# Fitting an antibody to the Pam3 plug gp18 domain

The surface this antibody covers is a largely hydrophobic stretch of β-strands, together with nearby loops and the target's N-terminus. It belongs to a cyanophage baseplate Pam3 plug gp18 domain-containing protein from Photorhabdus. The binder is an Fv, made of a VH and a VL chain. Every structure and binding outcome here is computed, not measured.

The target sequence: MAGIVEIPLSPINQQFDVQLDGINYKMKLIWRDIAGWILDIMTSDSEPIVTGLPLIFGANLLEQYRHLGFNGSLIFYGDINQEKPLRSNLGEEDKLYFITN

The starting design: VH: QVQLVQSGAEVKKPGASVKVSCKASGYTDPVYLMHWVRQAPGQGLEWMGYILPEVGLTNYHQNFKDRVTMTRDTSISTAYMELSRLRSDDTAVYYCARVEAQKPGEKQDTPWGQGTTVTVSS VL: DIVMSQSPSSLSASVGDRVTITCKSSQSLLEENIGKNYLAWYQQKPGKSPKLLIYWGSNLASGVPDRFSGSGSGTDFTLTISSLQPEDFATYYCQQNYDGITFGQGTKLEIK

Structure prediction before any mutation:
């Protein structure tokens, strides 16, 4: 049955290759002091697809971008008692999941 | 160890709605999908959709998209499937099935509820 | 939807027999980048819910006896029961999860 895959993260600025539903992407995560963790998604050739996505809890981060061919949802879930995600919680308490359609 | 217990059998008339519940007990992770699958008498299995209860995210099969609503009450560990505008070919056993996030090195287990028989007749 | 075709529709066998059931998909279920097939096998006894036997084509699910095995890749998959037990008489379904979810029509395994 359709499942959930965790995208492993660390609490550092990072860029990595990831496969979502059979398609290769690059993801970049940068911590910004005011905005928190910011996600960019790029093609495997580093062409921008979506830039400046804040990691916020409890919503499909790709909802506004369904027309771009993503065959699933990105969910950020963690310590719901925090109004904003903590920098140090990324990949620890606060996790990013891809859920296939 | 996770057990899924579904609500009892229902008899409905065409045009009505039915809401089936699926309550989880035992050890459960908060991040999981609850799938709904039905089986008409003498027929195979038909996937209806899933819900991610912790955030309310749903994904419905196109054949049910206009008539199905999946919801949850996380305070009582219960998922719901409601099917509206029932017709006789909706007569089936309705199952819930739970899928947790994949963890390295662990064998998969996909517990199913016992099923809920819904009969739609005039 | 990806169509899943099982063969045979039914078969009769005796306790101790080796049984094979096949499943064919209308398109490949192999995710080449991770080397996994999005194919599962379920067992269903009369009046009971399905039980997961095999996931990712060949991985044995928790609590499933090792007389069950899955093989194949791409479009062609096989479930094998090496030595039938009385509790193995049931209907068996394959299921794809490569694009949405679809089940095969089932294979009924009966006692001879």
């Amino acid at each position: 049955m359709a499942g959930i895959v965790e995208i492993p993260l660390s609490p550092i600025n990072q860029q990595f290759d990831v496969q979502l539903d059979g398609i290769n992407y690059k993801m970049k995560l940068i911590w910004r002091d005011i905005a928190g963790w910011i996600l960019d998604i790029m093609t495997s050739d580093s062409e921008p697809i979506v830039t400046g996505l804040p990691l916020i809890f409890g919503a499909n981060l790709l909802e506004q971008y369904r027309h771009l061919g993503f065959n699933g949802s990105l969910i950020f879930y963690g310590d719901i008692n925090q109004e904003k995600p903590l920098r140090s919680n990324l990949g620890e308490e606060d996790k990013l999941y891809f859920i296939t359609n | 160890q996770v057990q899924l217990v579904q609500s009892g059998a229902e008899v409905k008339k065409p045009g009505a709605s039915v809401k089936v519940s699926c309550k989880a007990s035992g050890y459960t992770d908060p991040v999981y999908l609850m799938h709904w699958v039905r089986q008409a008498p003498g027929q195979g299995l038909e996937w209806m959709g899933y819900i991610l209860p912790e955030v309310g995210l749903t994904n419905y099969h196109q054949n049910f998209k206009d008539r199905v609503t999946m919801t949850r009450d996380t305070s009582i560990s219960t998922a719901y499937m409601e099917l509206s505008r029932l017709r006789s070919d909706d007569t089936a056993v309705y199952y819930c099935a739970r899928v947790e996030a994949q963890k390295p090195g662990e064998k998969q287990d996909t517990p199913w509820g016992q099923g809920t028989t819904v009969t739609v007749s005039s | 939807d990806i169509v899943m075709s099982q063969s045979p529709s039914s078969l009769s066998a005796s306790v101790g027999d080796r049984v094979t059931i096949t499943c064919k998909s209308s398109q490949s279920l192999l995710e080449e980048n991770i080397g996994k097939n999005y194919l599962a096998w379920y067992q269903q006894k009369p009046g009971k819910s399905p039980k997961l036997l095999i996931y990712w084509g060949s991985n044995l699910a928790s609590g499933v006896p090792d007389r069950f095995s899955g093989s194949g890749s791409g479009t062609d998959f096989t479930l094998t029961i090496s030595s039938l037990q009385p509790e193995d008489f049931a209907t068996y379904y394959c299921q794809q999860n490569y694009d949405g979810i679809t089940f095969g029509q089932g294979t009924k395994l009966e006692i001879k």

Numbering runs sequentially along each chain and follows no antibody scheme. Binder residues carry a VH or VL label, and unlabelled residues belong to the target.

At the start, the target's M1 and A2 lie between the chains, against VH H35 and CDR-L3. The VH loops cover I4, I75, Y77, Y97 and I99, while CDR-L1 reaches Q19 and G22. Each candidate is built on the best design so far and compared with it.

## VH E54→D / VL I101→L

Applied to the starting design, VH E54→D / VL I101→L is predicted to disfavor binding. VH E54 lies against Y77 and hydrogen-bonds to it, and VL I101 rests on M1 and A2. Aspartate shortens the acid's reach and leucine moves a branch point, but the candidate cannot be placed reliably on the target, so neither change can be singled out. Both are dropped.

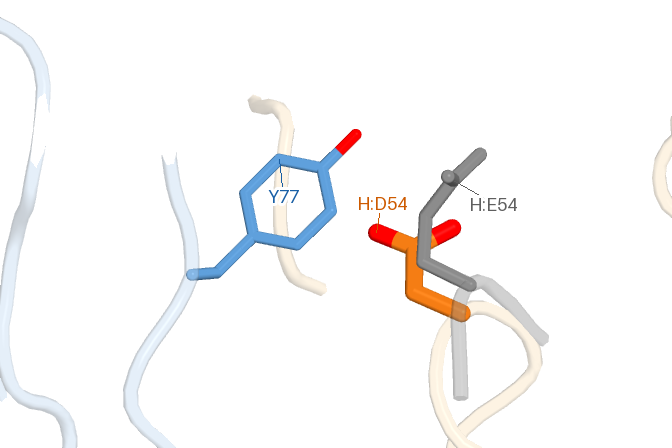
VH E54→D beside Y77, with the candidate laid onto the earlier pose, the old side chain gray, the new one orange and the target blue. In every panel, a dashed line is a polar contact in that particular model; a bond that most other predictions lack is treated as absent in the text.

## VH Y32→N / VL N97→D

With VH Y32→N / VL N97→D, predicted binding comes out weaker than for the starting design. VH Y32 only grazes I4, whereas VL N97 contacts M1 and A2 and hydrogen-bonds to the A2 backbone. Aspartate lacks asparagine's donor group and brings a charge, which could matter there. With an uncertain pose and a second replacement, that remains a guess. The starting design stays.

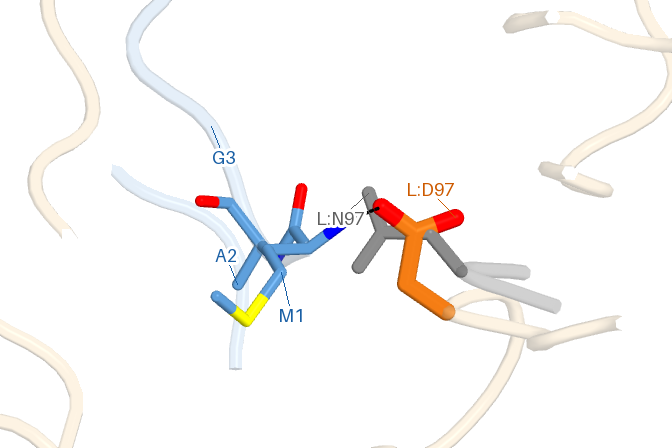
VL N97→D next to the target's M1, A2 and G3.

## VH L33→Q / VH E54→Y

For the VH L33→Q / VH E54→Y candidate, binding to the target probably deteriorates. VH L33 sits on G3, I4 and I99, a nonpolar patch that may offer glutamine's amide little in return for shedding water. Tyrosine, meanwhile, puts a bulky ring where VH E54 bonds to Y77. No dependable pose shows what either new residue does, and neither is kept.

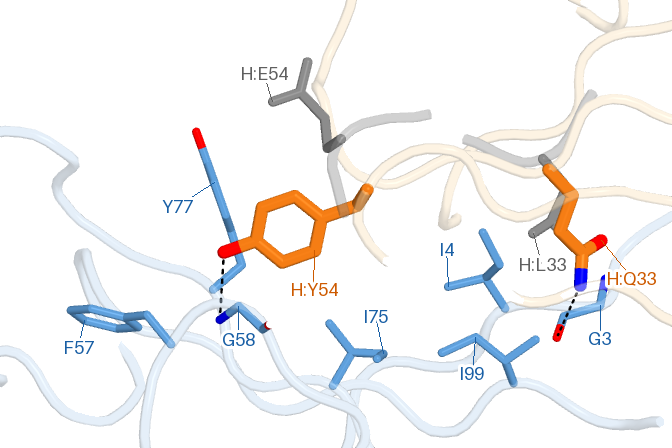
VH L33→Q / VH E54→Y among target residues including G3, I4, Y77 and I99.

## VH A101→V

From what the model says, VH A101→V likely enhances binding. The alanine in CDR-H3 touches only I4. Valine keeps that contact and extends to V5 and Y97, so its extra methyl groups appear to fill spare room over the hydrophobic strands. The gain comes even though VH V31 leaves Y77 and VH Y50 loses its hydrogen bond to the T100 backbone. This becomes the best design so far.

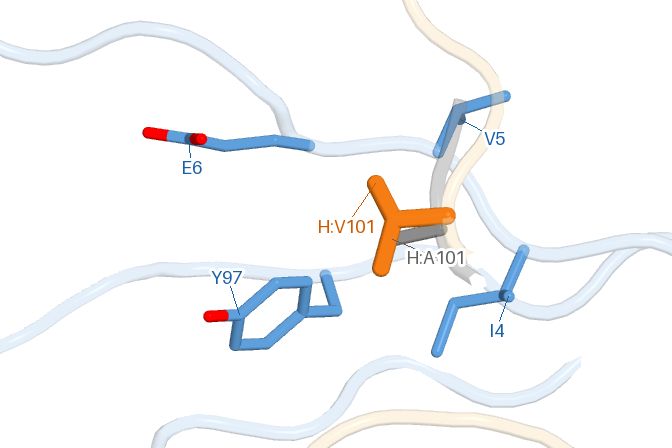
VH A101→V with the target's I4, V5, E6 and Y97.

## VL E31→D / VL Y38→Q

After VL E31→D / VL Y38→Q, the antibody is expected to bind about as before. VL E31 rests on G22, while the shorter aspartate just brushes Q19. VL Y38 skims G22, and glutamine finds no lasting partner. Nearby, VL E32 gains contact with Q19, and VL N33 moves its hydrogen bond from the backbone of G22 to that of Q19. Gains and losses seem to cancel, and the pair is not carried forward.

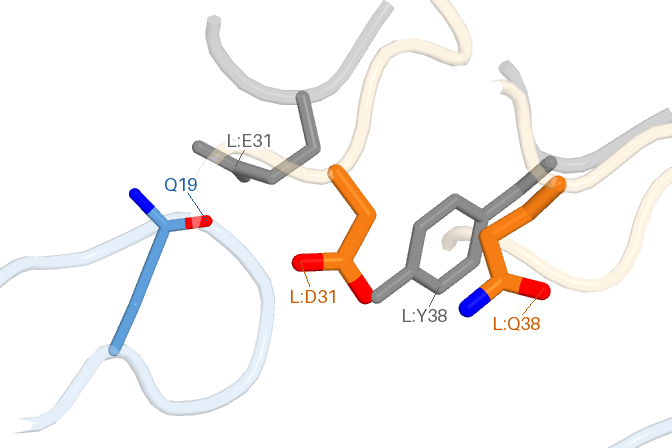
VL E31→D / VL Y38→Q near Q19, with the earlier binder laid onto the new pose.

## VH Q102→R

Applied to the best design so far, VH Q102→R is predicted to disfavor binding. Glutamine and arginine both make the same main-chain hydrogen bond with the backbone of I4, so the contacts do not explain the decline. Glutamine stays in place.

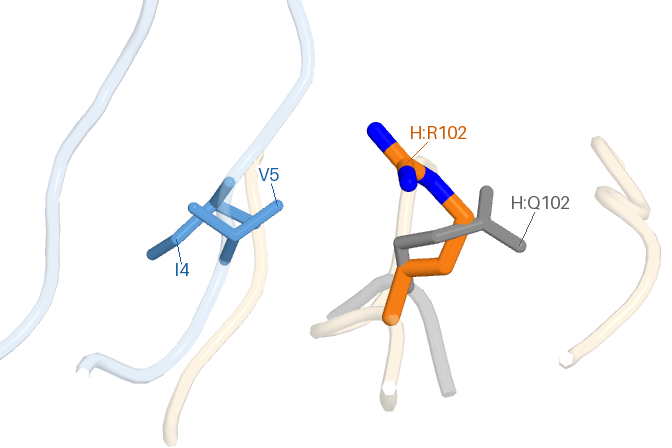
VH Q102→R alongside the target's I4 and V5.

## VH L33→F

With VH L33→F, computed binding comes out far weaker than for the best design so far. Leucine fits against G3, I4 and I99, while the phenylalanine candidate has no trustworthy pose. Both side chains are hydrophobic, so shape is the likelier problem: a broad, rigid ring may not fit so close to the target's strands. Leucine is retained.

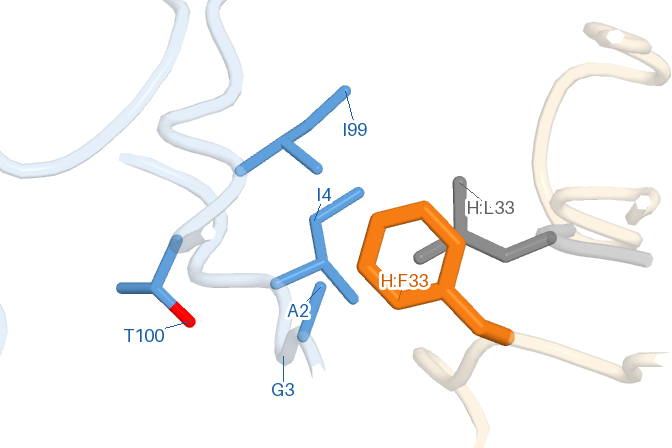
VH L33→F amid the target's A2, G3, I4, I99 and T100.

## VH E54→P / VL E31→N

For the VH E54→P / VL E31→N candidate, binding is predicted to improve. Proline gives up the hydrogen bond to Y77 but still lies against it. In CDR-L1, asparagine trades glutamate's contact with G22 for a hydrogen bond to the D21 backbone. VL Y38 also gains a bond to D21 and VH V31 returns to Y77, although losses elsewhere include the bond from VL N97 to A2.

A neutral amide plausibly suits the acidic D21 better than another acid does, and proline often packs well on aromatic rings. Their contributions cannot be separated, and both go forward.

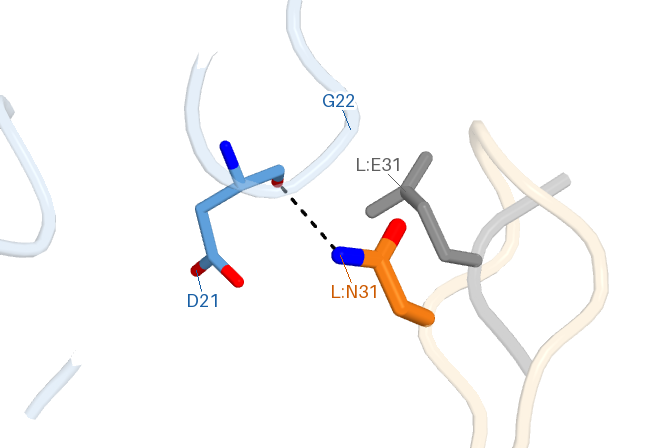
VL E31→N beside the target's D21 and G22.

## VH P54→N

From what the model says, VH P54→N likely diminishes binding. Asparagine touches Y77 as proline does, and VH V55 even gains contact with I75, so no missing contact accounts for the result. Proline may hold CDR-H2 in a useful shape, or offer the tyrosine a better nonpolar face. It remains in the design.

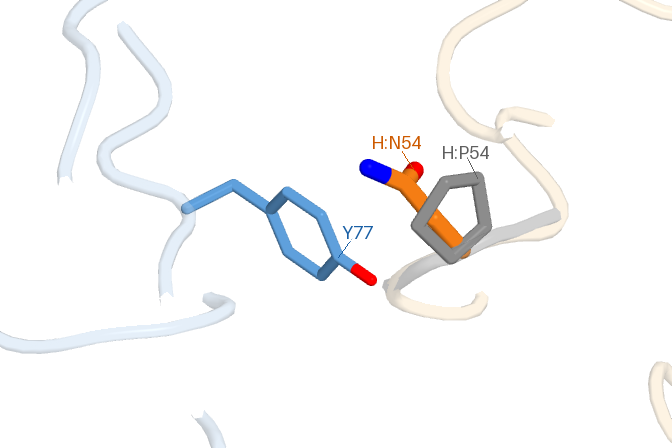
VH P54→N next to the target's Y77.

## VH V55→F

After VH V55→F, the antibody is expected to bind more loosely. Both valine and phenylalanine lie on G58 and Y77, so the larger ring finds no new partner. Elsewhere, VH P30 meets Y77 while VH L33 loses I4, suggesting that the added bulk nudges VH out of its seat. Valine stays.

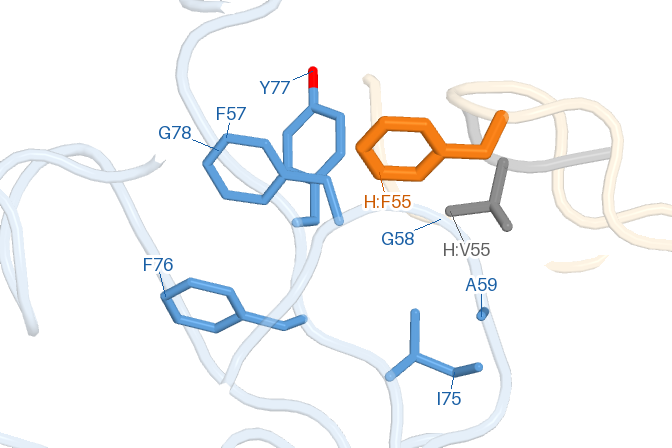
VH V55→F with target residues including G58, I75 and Y77.

## VH Q102→R / VL I34→N

Applied to the best design so far, VH Q102→R / VL I34→N is predicted to favor binding. Arginine preserves the main-chain bond with I4, and now also touches G3 and hydrogen-bonds to the M1 backbone. VL I34 covers Q19 and G22, whereas asparagine keeps only G22. VH L33 slips off A2, and VH V101 off I4.

Arginine alone fares worse in the earlier design, so the gain may come from VL N34, from the pairing, or from a changed setting that lets arginine reach the N-terminus. Both replacements are carried forward.

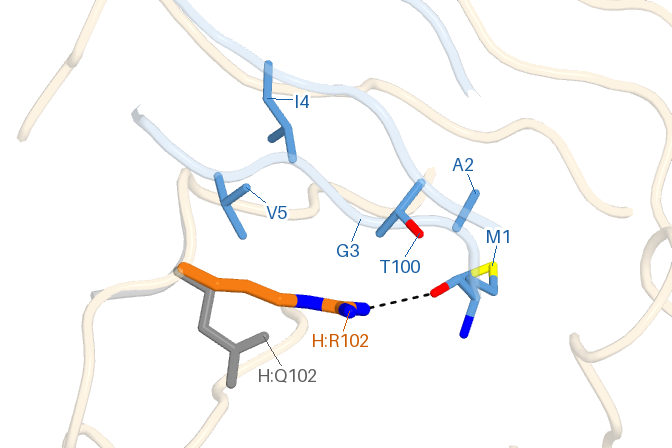
VH Q102→R along the target's M1 to V5, with T100 also drawn.

## VH R102→E / VL N34→I

With VH R102→E / VL N34→I, modelled binding comes out weaker than for the best design so far. Glutamate holds the backbone bond with I4 and touches V5, but lacks arginine's contacts with M1 and G3. The restored isoleucine rests on G22, as asparagine does. VH H35 also loses its bond to A2. Despite some gains elsewhere, a poorer grip on the N-terminus is a plausible cause, and the pair is set aside.

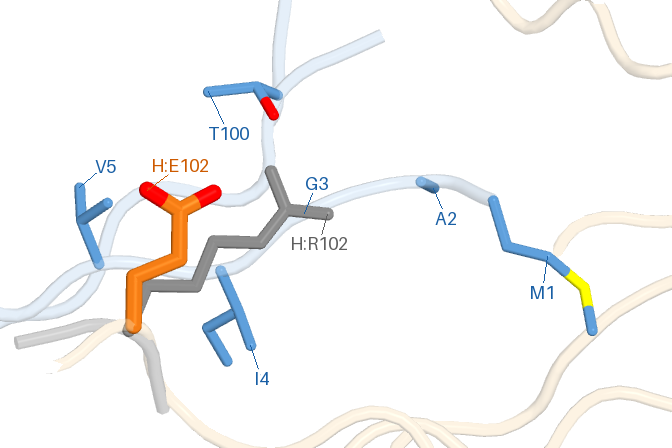
VH R102→E with the target's M1 to V5 and T100.

## VH P54→I / VH R102→E

For the VH P54→I / VH R102→E candidate, predicted binding deteriorates. Isoleucine maintains proline's contact with Y77. Glutamate again exchanges M1 and G3 for V5, and VL Q95 stops packing against M1. That both VH E102 candidates decline casts suspicion on the acid, though neither tests it alone, and losing proline could also cost something. The best design so far is unchanged.

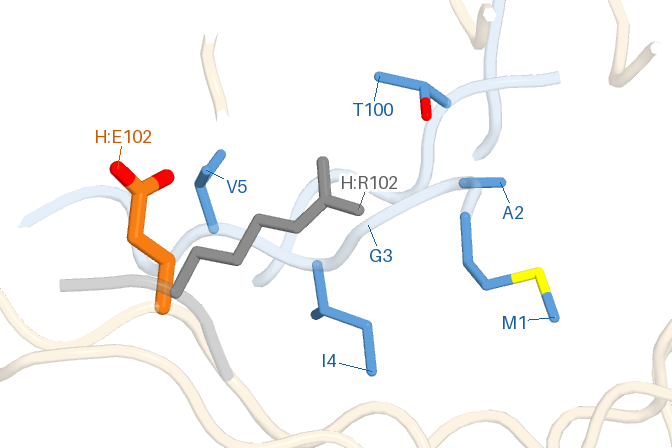
VH R102→E beside the target's N-terminal residues M1 to V5 and T100.

## VL I101→T

From what the model says, VL I101→T likely enhances binding. Isoleucine in CDR-L3 presses on M1, while the smaller threonine only skims M1 and A2. The new contacts appear on the other chain, where the framework residue VH W47 meets M1 and VH L33 regains A2. Trimming this side chain may let the N-terminus settle more snugly against VH. Threonine joins the best design so far.

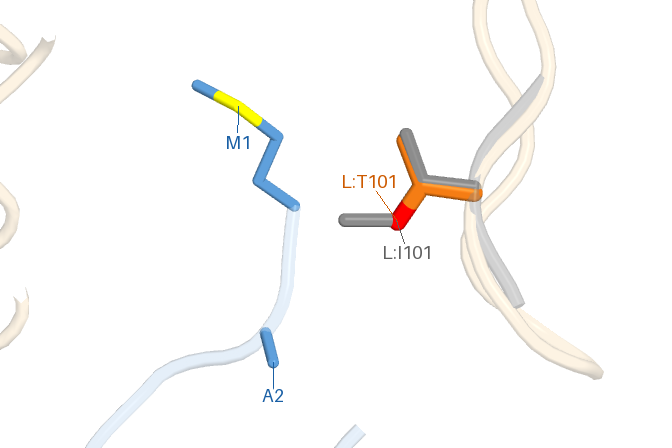
VL I101→T near the target's M1 and A2.

## VH H35→R / VH V101→T

After VH H35→R / VH V101→T, the antibody is predicted to bind far more loosely. VH H35 cradles M1 and A2 and hydrogen-bonds to the A2 backbone. Arginine hardly reaches M1, and VH W47 loses that residue too. Threonine, similar in shape to valine, keeps V5 and Y97 and adds I4.

The contacts point toward the histidine as the costly loss, although a hydroxyl on the hydrophobic strands may contribute. A new salt bridge between VH K103 and E6 does not compensate, and neither replacement is kept.

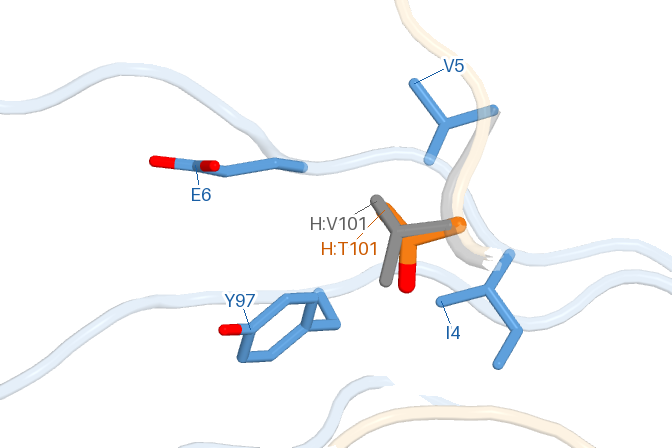
VH V101→T with the target's I4, V5, E6 and Y97.

## VL N33→E / VL Y98→F

Applied to the best design so far, VL N33→E / VL Y98→F is predicted to disfavor binding strongly. Glutamate still lies on G22, and phenylalanine retains tyrosine's main-chain hydrogen bond to the target's N101. VL N97 even gains hydrogen bonds, so the contacts leave the large drop unexplained. A negative charge near D21 is one possibility, and the missing tyrosine hydroxyl is another. Both replacements are dropped.

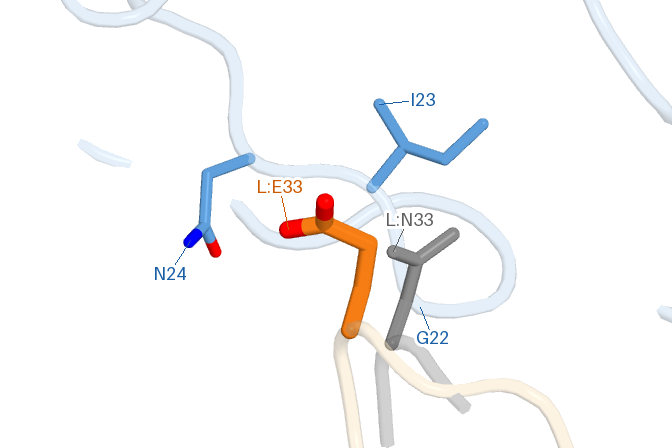
VL N33→E beside the target's G22, I23 and N24.

## What this target wants from a binder

The best design overall: VH: QVQLVQSGAEVKKPGASVKVSCKASGYTDPVYLMHWVRQAPGQGLEWMGYILPPVGLTNYHQNFKDRVTMTRDTSISTAYMELSRLRSDDTAVYYCARVEVRKPGEKQDTPWGQGTTVTVSS VL: DIVMSQSPSSLSASVGDRVTITCKSSQSLLNENNGKNYLAWYQQKPGKSPKLLIYWGSNLASGVPDRFSGSGSGTDFTLTISSLQPEDFATYYCQQNYDGTTFGQGTKLEIK

It carries VH E54→P / VH A101→V / VH Q102→R and VL E31→N / VL I34→N / VL I101→T. Its interface is modelled with confidence, and its predicted binding is far better than that of the starting design.

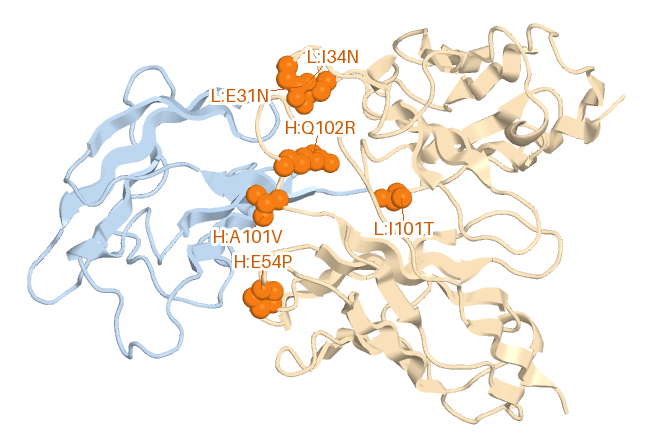
The whole final complex, with the target pale blue, the binder pale orange and the side chains that differ from the start as orange spheres.

The predictions favor a well-fitted pocket for the target's M1 and A2. VH H35 and VL Q95 supply hydrogen bonds to the target backbone, VH W47, VH Y50 and VH W112 provide aromatic walls, and a neutral VL N97 adds to the lining. At VL position 101, small threonine is preferred to isoleucine.

Across the strands, they favor nonpolar side chains of moderate size: VH L33 on I4 and I99, VH V101 on V5 and Y97, and VH P54 and VH V55 on Y77, with VH L52 and VH L57 covering I75. Along the D21–G22 loop, they favor neutral polar residues, with asparagine at VL positions 31, 33 and 34, although that evidence comes from paired replacements. VH position 102 bonds to I4 through its backbone, and arginine there is supported only in company with VL N34.

The clearest things to avoid, by these predictions, are phenylalanine at VH position 33 or 55 and asparagine in place of VH P54. Paired replacements also caution against arginine in place of VH H35, and against acids at VH position 102 or VL positions 33 and 97.